How can a helical minibinder grip a surface where aromatic and aliphatic side chains lie among carboxylates, amides and exposed backbone? It must cover the nonpolar groups while giving polar ones either a partner or access to water. This is the problem posed by a DUF3081 domain-containing protein from Colwelliaceae.

Target sequence: MSTINISHYLYVFNHLLDKGVNREGKRHCGELSVWHDMDGYTCYIGYKDLTMSLYFHNRFAYDYQDESTLKAFMLLIDNTFKKLSVR

Starting binder, 86 residues: DPVSNEAIEIINFIITILRQFGQRRAWKRIQRLASQFMRAMLRGASKRRLRRIKNKVIRIVKRVLKRASKRLIRLVRPLLEELEGL

All structures and binding changes here are computational predictions, not laboratory measurements. Every mutation is made in the binder, and each trial is compared with the running best, initially the starting design.

## Trial 1: Position 16

Thr16, on the binder's first helix, rests against target Gly40 and Cys43. What does Thr16 to Val do?

Result: The calculation strongly favors it, and Val16 is carried forward. Valine keeps both contacts and adds target Phe13 and His36. Replacing a hydroxyl with a methyl probably suits these largely nonpolar surroundings.

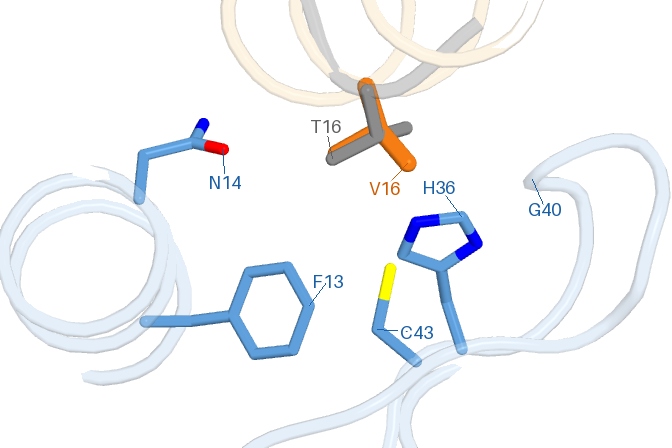
Thr16 to Val, with the old side chain gray, the new one orange, and target residues including Phe13, His36 and Cys43 blue. In every panel, a dashed line is a polar contact in that particular model; the description keeps to bonds found in a majority of the models.

## Trial 2: Position 17

Neighboring Ile17 touches Gly40 in a target loop. How does Ile17 to Arg fare?

Result: It is expected to hurt, so Ile17 stays. Arginine hydrogen-bonds to the target Gly40 backbone and lies against target Tyr41, which loses a backbone hydrogen bond with binder Leu75. The new bond may not repay that disturbance.

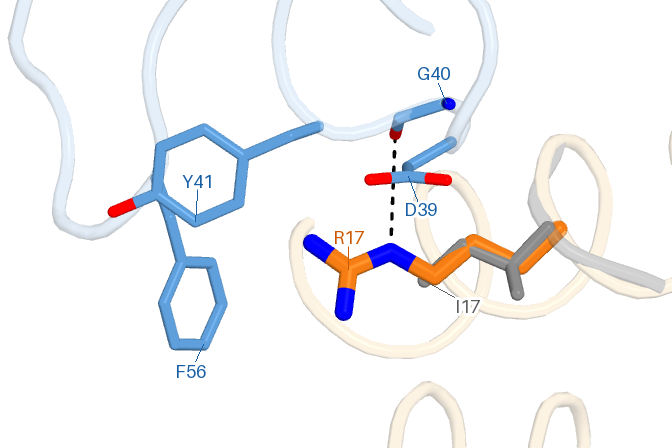
Ile17 to Arg beside target Gly40 and Tyr41.

## Trial 3: Position 79

On the fourth helix, Leu79 meets target Phe56. What follows from Leu79 to Tyr?

Result: Binding is predicted to weaken, and Leu79 remains. Tyrosine reaches target Tyr41 as well as Phe56, but binder Ile17 loses touch with target Gly40. The larger ring perhaps displaces its neighbors.

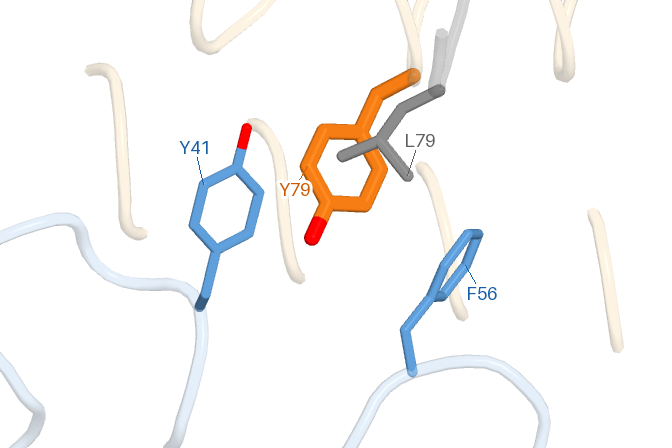
Leu79 to Tyr with target Tyr41 and Phe56.

## Trial 4: Position 38

Met38, on the second helix, nestles against target His8, Tyr11 and Phe81. What is the effect of Met38 to Ala?

Result: It is predicted to diminish binding sharply and is dropped. Alanine reaches only target Tyr11, suggesting that methionine's length is needed to fill this space.

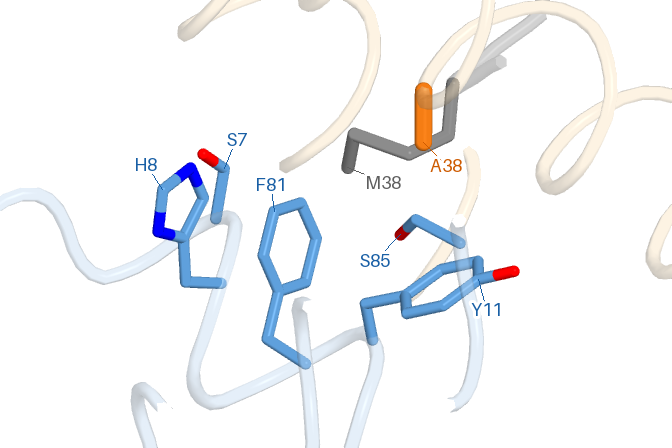
Met38 to Ala near target His8, Tyr11 and Phe81.

## Trial 5: Position 9

Glu9, on the first helix, contacts target Ile6, Leu10 and His57 and hydrogen-bonds to the backbone of His57 and Asn58. What happens with Glu9 to Arg?

Result: The calculation strongly disfavors it, so Glu9 stays. Arginine touches target Ile6 and Asn58 but makes neither hydrogen bond. A carboxylate can accept bonds from backbone NH groups and arginine's side chain cannot, which likely explains the difference.

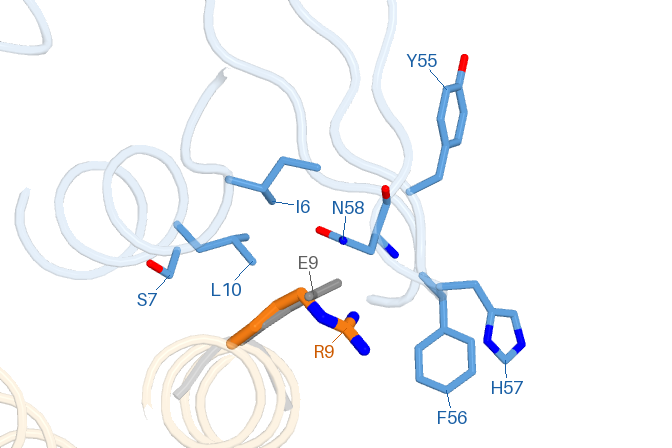
Glu9 to Arg beside target Ile6, His57 and Asn58.

## Trial 6: Positions 2 and 13

On the first helix, Pro2 has no lasting target contact, while Phe13 sits among target Leu10, Cys43, Tyr55 and Phe56. How do Pro2 to Asn and Phe13 to Arg fare together?

Result: The pair is predicted to be highly deleterious and is discarded. Asn2 remains unengaged. Arg13 bonds to the backbone of target Tyr41 and Tyr55 and touches Leu54 and Phe56. Charge in a nonpolar pocket may be costly, though this trial cannot separate the mutations.

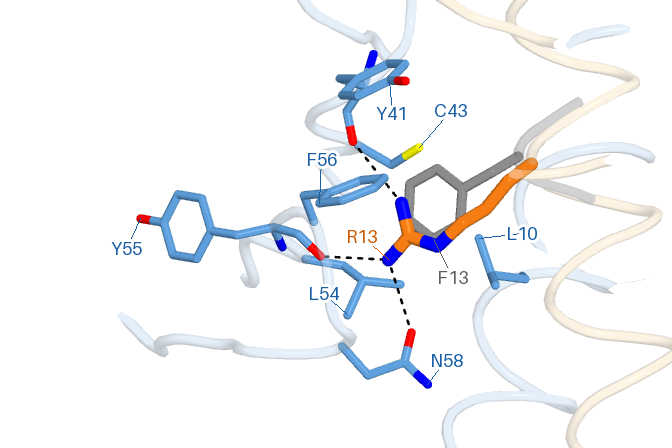
Phe13 to Arg among target Tyr41, Leu54, Tyr55 and Phe56.

## Trial 7: Positions 13 and 15

Binder Phe13 occupies that same pocket, and nearby Ile15 touches target Asn14. What comes of Phe13 to Trp with Ile15 to Ala?

Result: They are expected to hurt greatly, and neither is kept. Tryptophan adds target Tyr41, Thr42 and Leu54, while alanine only grazes Asn14. Binder Val16 and Ile17 both lose target Gly40. Crowding is plausible, but either mutation could be responsible.

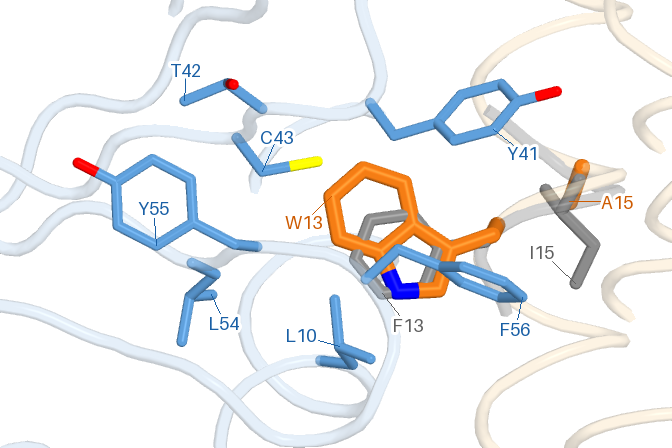
Phe13 to Trp and Ile15 to Ala, with target Tyr41, Thr42, Leu54 and Phe56.

## Trial 8: Position 31

Gln31, on the second helix, hydrogen-bonds to the backbone of target Asn14. What does Gln31 to Lys do?

Result: It is predicted to boost binding and joins the running best. Lysine forms a salt bridge with target Asp18, so charge pairing is the likely benefit. Another bridge appears between binder Arg71 and target Asp39.

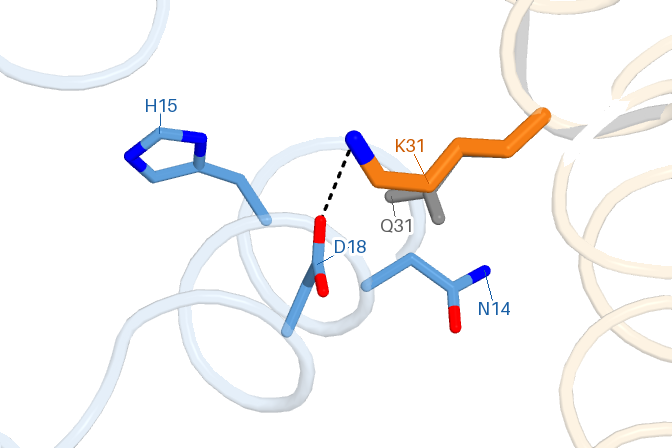
Gln31 to Lys near target Asn14 and Asp18.

## Trial 9: Positions 5 and 13

Early in the first helix, binder Asn5 hydrogen-bonds to target Asn5 and Ser7, while binder Phe13 fills its pocket. What follows from Asn5 to Glu with Phe13 to Arg?

Result: The calculation disfavors the pair, which is dropped. Glu5 keeps both partners. Arg13 again bonds to the target backbone but gives up packing with target Cys43 and Tyr55, a possible cost that this pair does not isolate.

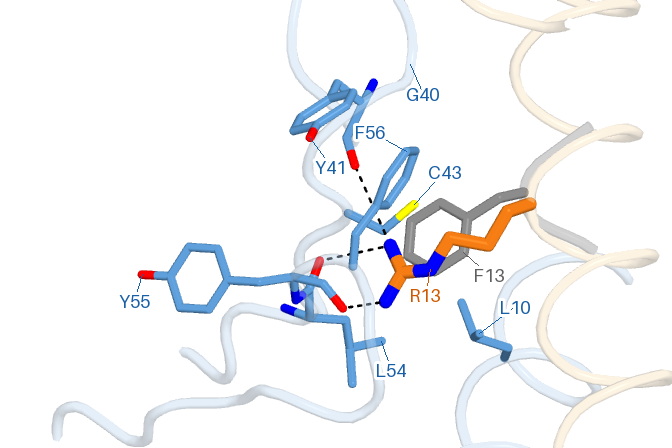
Phe13 to Arg with target Leu10, Tyr41, Tyr55 and Phe56.

## Trial 10: Position 13

Binder Phe13 still contacts target Leu10, Cys43, Tyr55 and Phe56. How does Phe13 to Arg fare alone?

Result: It is predicted to weaken binding, so phenylalanine stays. Arginine loses target Cys43 and bonds to the backbone of Tyr41 and Tyr55. Here those bonds apparently fall short of paying for a lost ring and a partly buried charge.

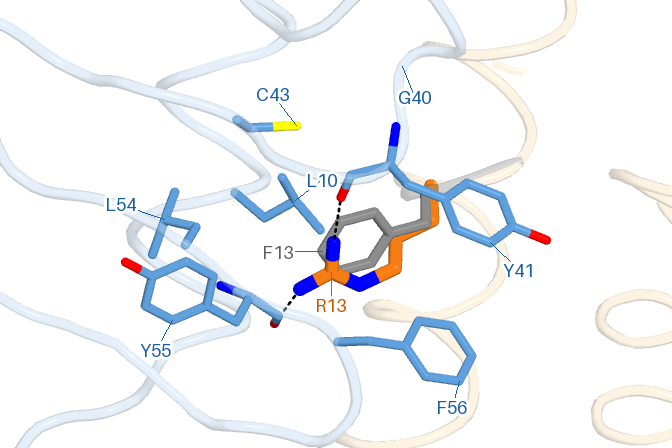
Phe13 to Arg beside target Tyr41, Cys43 and Tyr55.

## Trial 11: Positions 12 and 21

On the first helix, Asn12 touches target Leu10 and hydrogen-bonds to Asn14, while binder Phe21 has no stable target partner. What do Asn12 to Leu and Phe21 to Tyr do?

Result: Together they are predicted to strengthen binding, and both are kept. Leucine spreads across target Ser7, Leu10, Tyr11 and Asn14, retaining a backbone hydrogen bond with the last. Tyrosine bonds to target Asp39. Either the wider packing or the new bond could contribute.

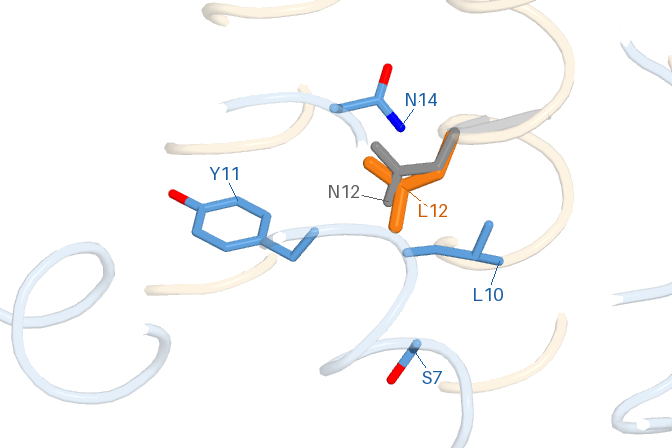
Asn12 to Leu against target Ser7, Leu10, Tyr11 and Asn14.

## Trial 12: Positions 12 and 35

Leu12 now covers that stretch of target helix, and Ser35, on the binder's second helix, hydrogen-bonds to target Tyr11. What about Leu12 to Phe with Ser35 to Leu?

Result: Predicted binding diminishes greatly, and the pair is discarded. Phe12 loses target Ser7 and the backbone bond with Asn14. Leu35 touches target Tyr11 without a hydrogen bond. Added bulk, lost bonds or both may be at fault.

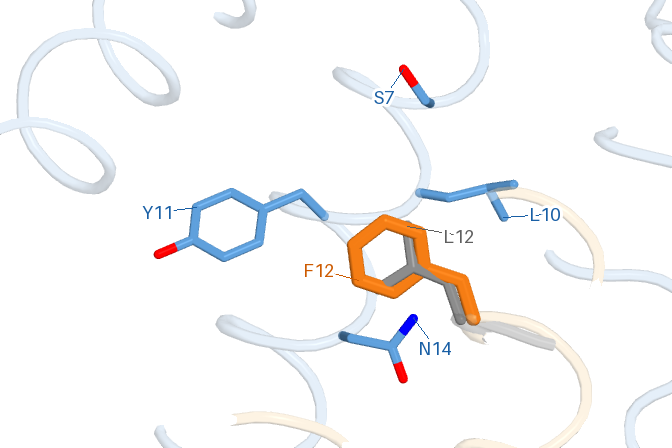
Leu12 to Phe with target Ser7, Leu10, Tyr11 and Asn14.

## Trial 13: Position 21

Binder Tyr21 hydrogen-bonds to target Asp39. What does the reversal Tyr21 to Phe do?

Result: It is predicted to be neutral, and the running best keeps Tyr21. The bond vanishes at little apparent cost, pointing to Leu12 as the main source of the gain in trial 11.

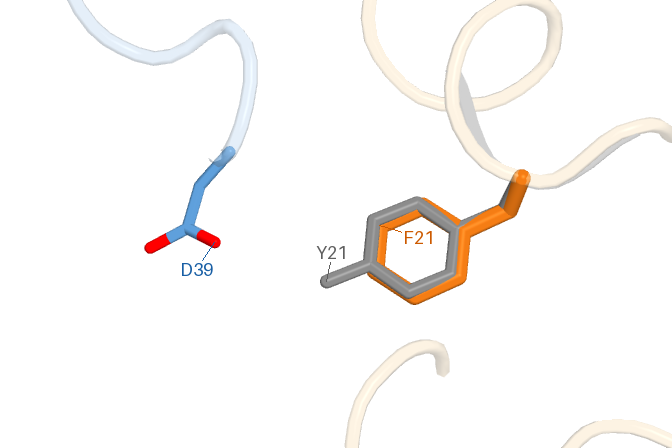
Tyr21 to Phe near target Asp39.

## Trial 14: Position 31

Binder Lys31 pairs with target Asp18. How does Lys31 to Arg compare?

Result: Predicted binding is essentially unchanged, so Lys31 stays. Arginine preserves the salt bridge, suggesting that either positive side chain serves.

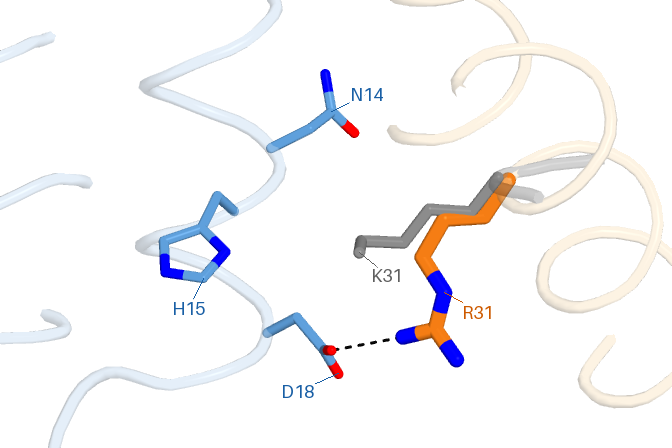
Lys31 to Arg beside target Asp18.

## Trial 15: Position 9

Binder Glu9 touches target Ile6 and holds the backbone of His57 and Asn58. What is the effect of Glu9 to Trp?

Result: Strongly disfavored by the calculation, it is dropped. Tryptophan contacts target Ile6, Ser7, Leu10, Leu54 and Asn58 and bonds to the Tyr55 backbone. Like arginine, it forfeits both of glutamate's hydrogen bonds, which broader packing seemingly cannot replace.

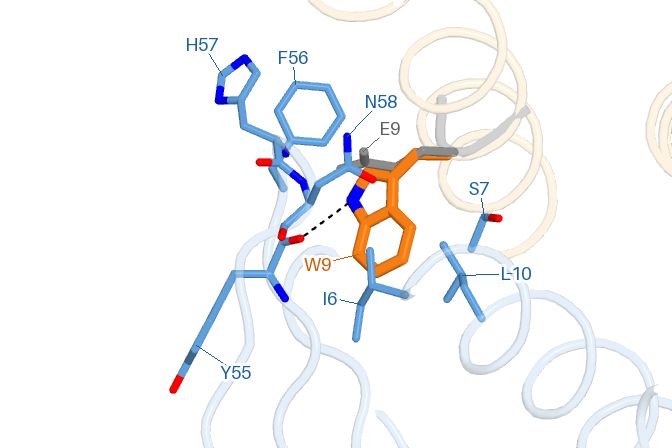
Glu9 to Trp among target Ile6, Tyr55, His57 and Asn58.

## Trial 16: Positions 13 and 16

Binder Phe13 occupies its pocket, and Val16, one turn along, meets target Phe13, His36, Gly40 and Cys43. What comes of Phe13 to Arg with Val16 to Ile?

Result: The combination is predicted to be neutral and is not adopted. Arg13 makes its usual backbone bonds, while Ile16 gains target Asn14 and Leu17 and loses Cys43. Isoleucine may offset arginine's cost, but the running best has also changed since trial 10, so this is uncertain.

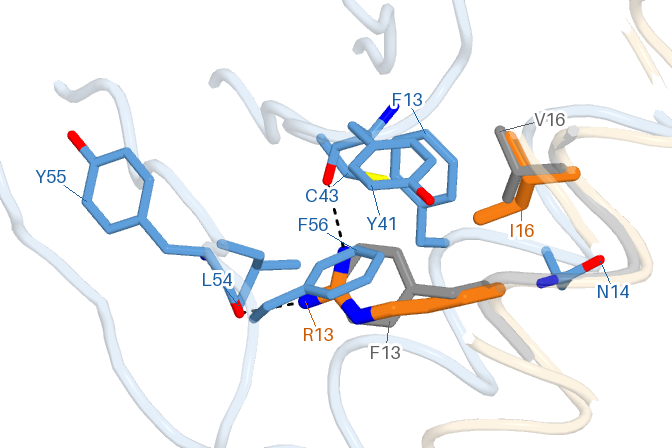
Val16 to Ile and Phe13 to Arg, with target Phe13, Asn14, Tyr41 and Tyr55.

## Trial 17: Position 71

Arg71, on the fourth helix, forms a salt bridge with target Asp39. What does Arg71 to Glu do?

Result: It is expected neither to help nor to hurt, and Arg71 stays. Glu71 finds no steady partner, and binder Tyr21 also releases target Asp39. These two interactions appear dispensable, perhaps because water competes for them.

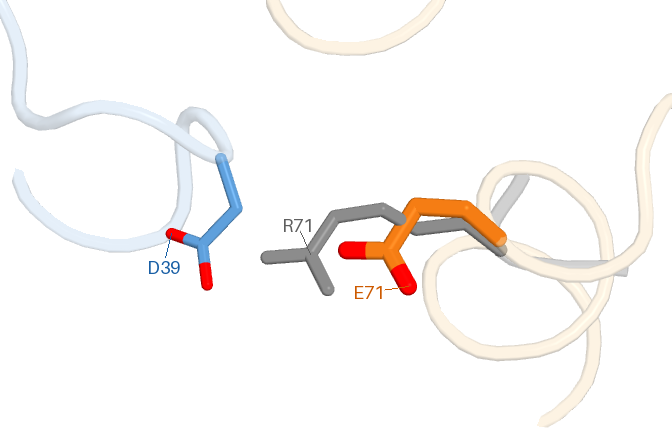
Arg71 to Glu near target Asp39.

## What this target wants

The overall best design carries Asn12 to Leu, Thr16 to Val, Phe21 to Tyr and Gln31 to Lys, and is strongly favored over the start by the calculation.

Final sequence: DPVSNEAIEIILFIIVILRQYGQRRAWKRIKRLASQFMRAMLRGASKRRLRRIKNKVIRIVKRVLKRASKRLIRLVRPLLEELEGL

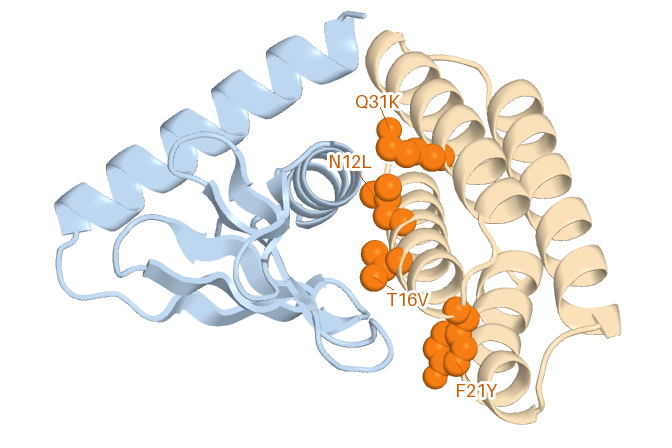
The final complex, with the target pale blue, the binder pale orange and side chains that differ from the start as orange spheres.

On the binder's first helix, the predictions favor a nonpolar face of Leu12, Phe13, Val16 and Ile17, with the Glu9 carboxylate holding the backbone of target His57 and Asn58. On the second, they favor a positive charge at position 31, facing target Asp18, and a long hydrophobic side chain such as methionine at 38. Polar contacts from positions 21 and 71 to target Asp39 seem optional.

The predictions argue against trading Glu9 for arginine or tryptophan, trimming Met38 to alanine, enlarging Leu79 to tyrosine or placing arginine at 17. Arginine at 13 is disfavored in every setting tried except the one containing Ile16. Overall, fit and chemical match appear to count for more than touching additional target residues.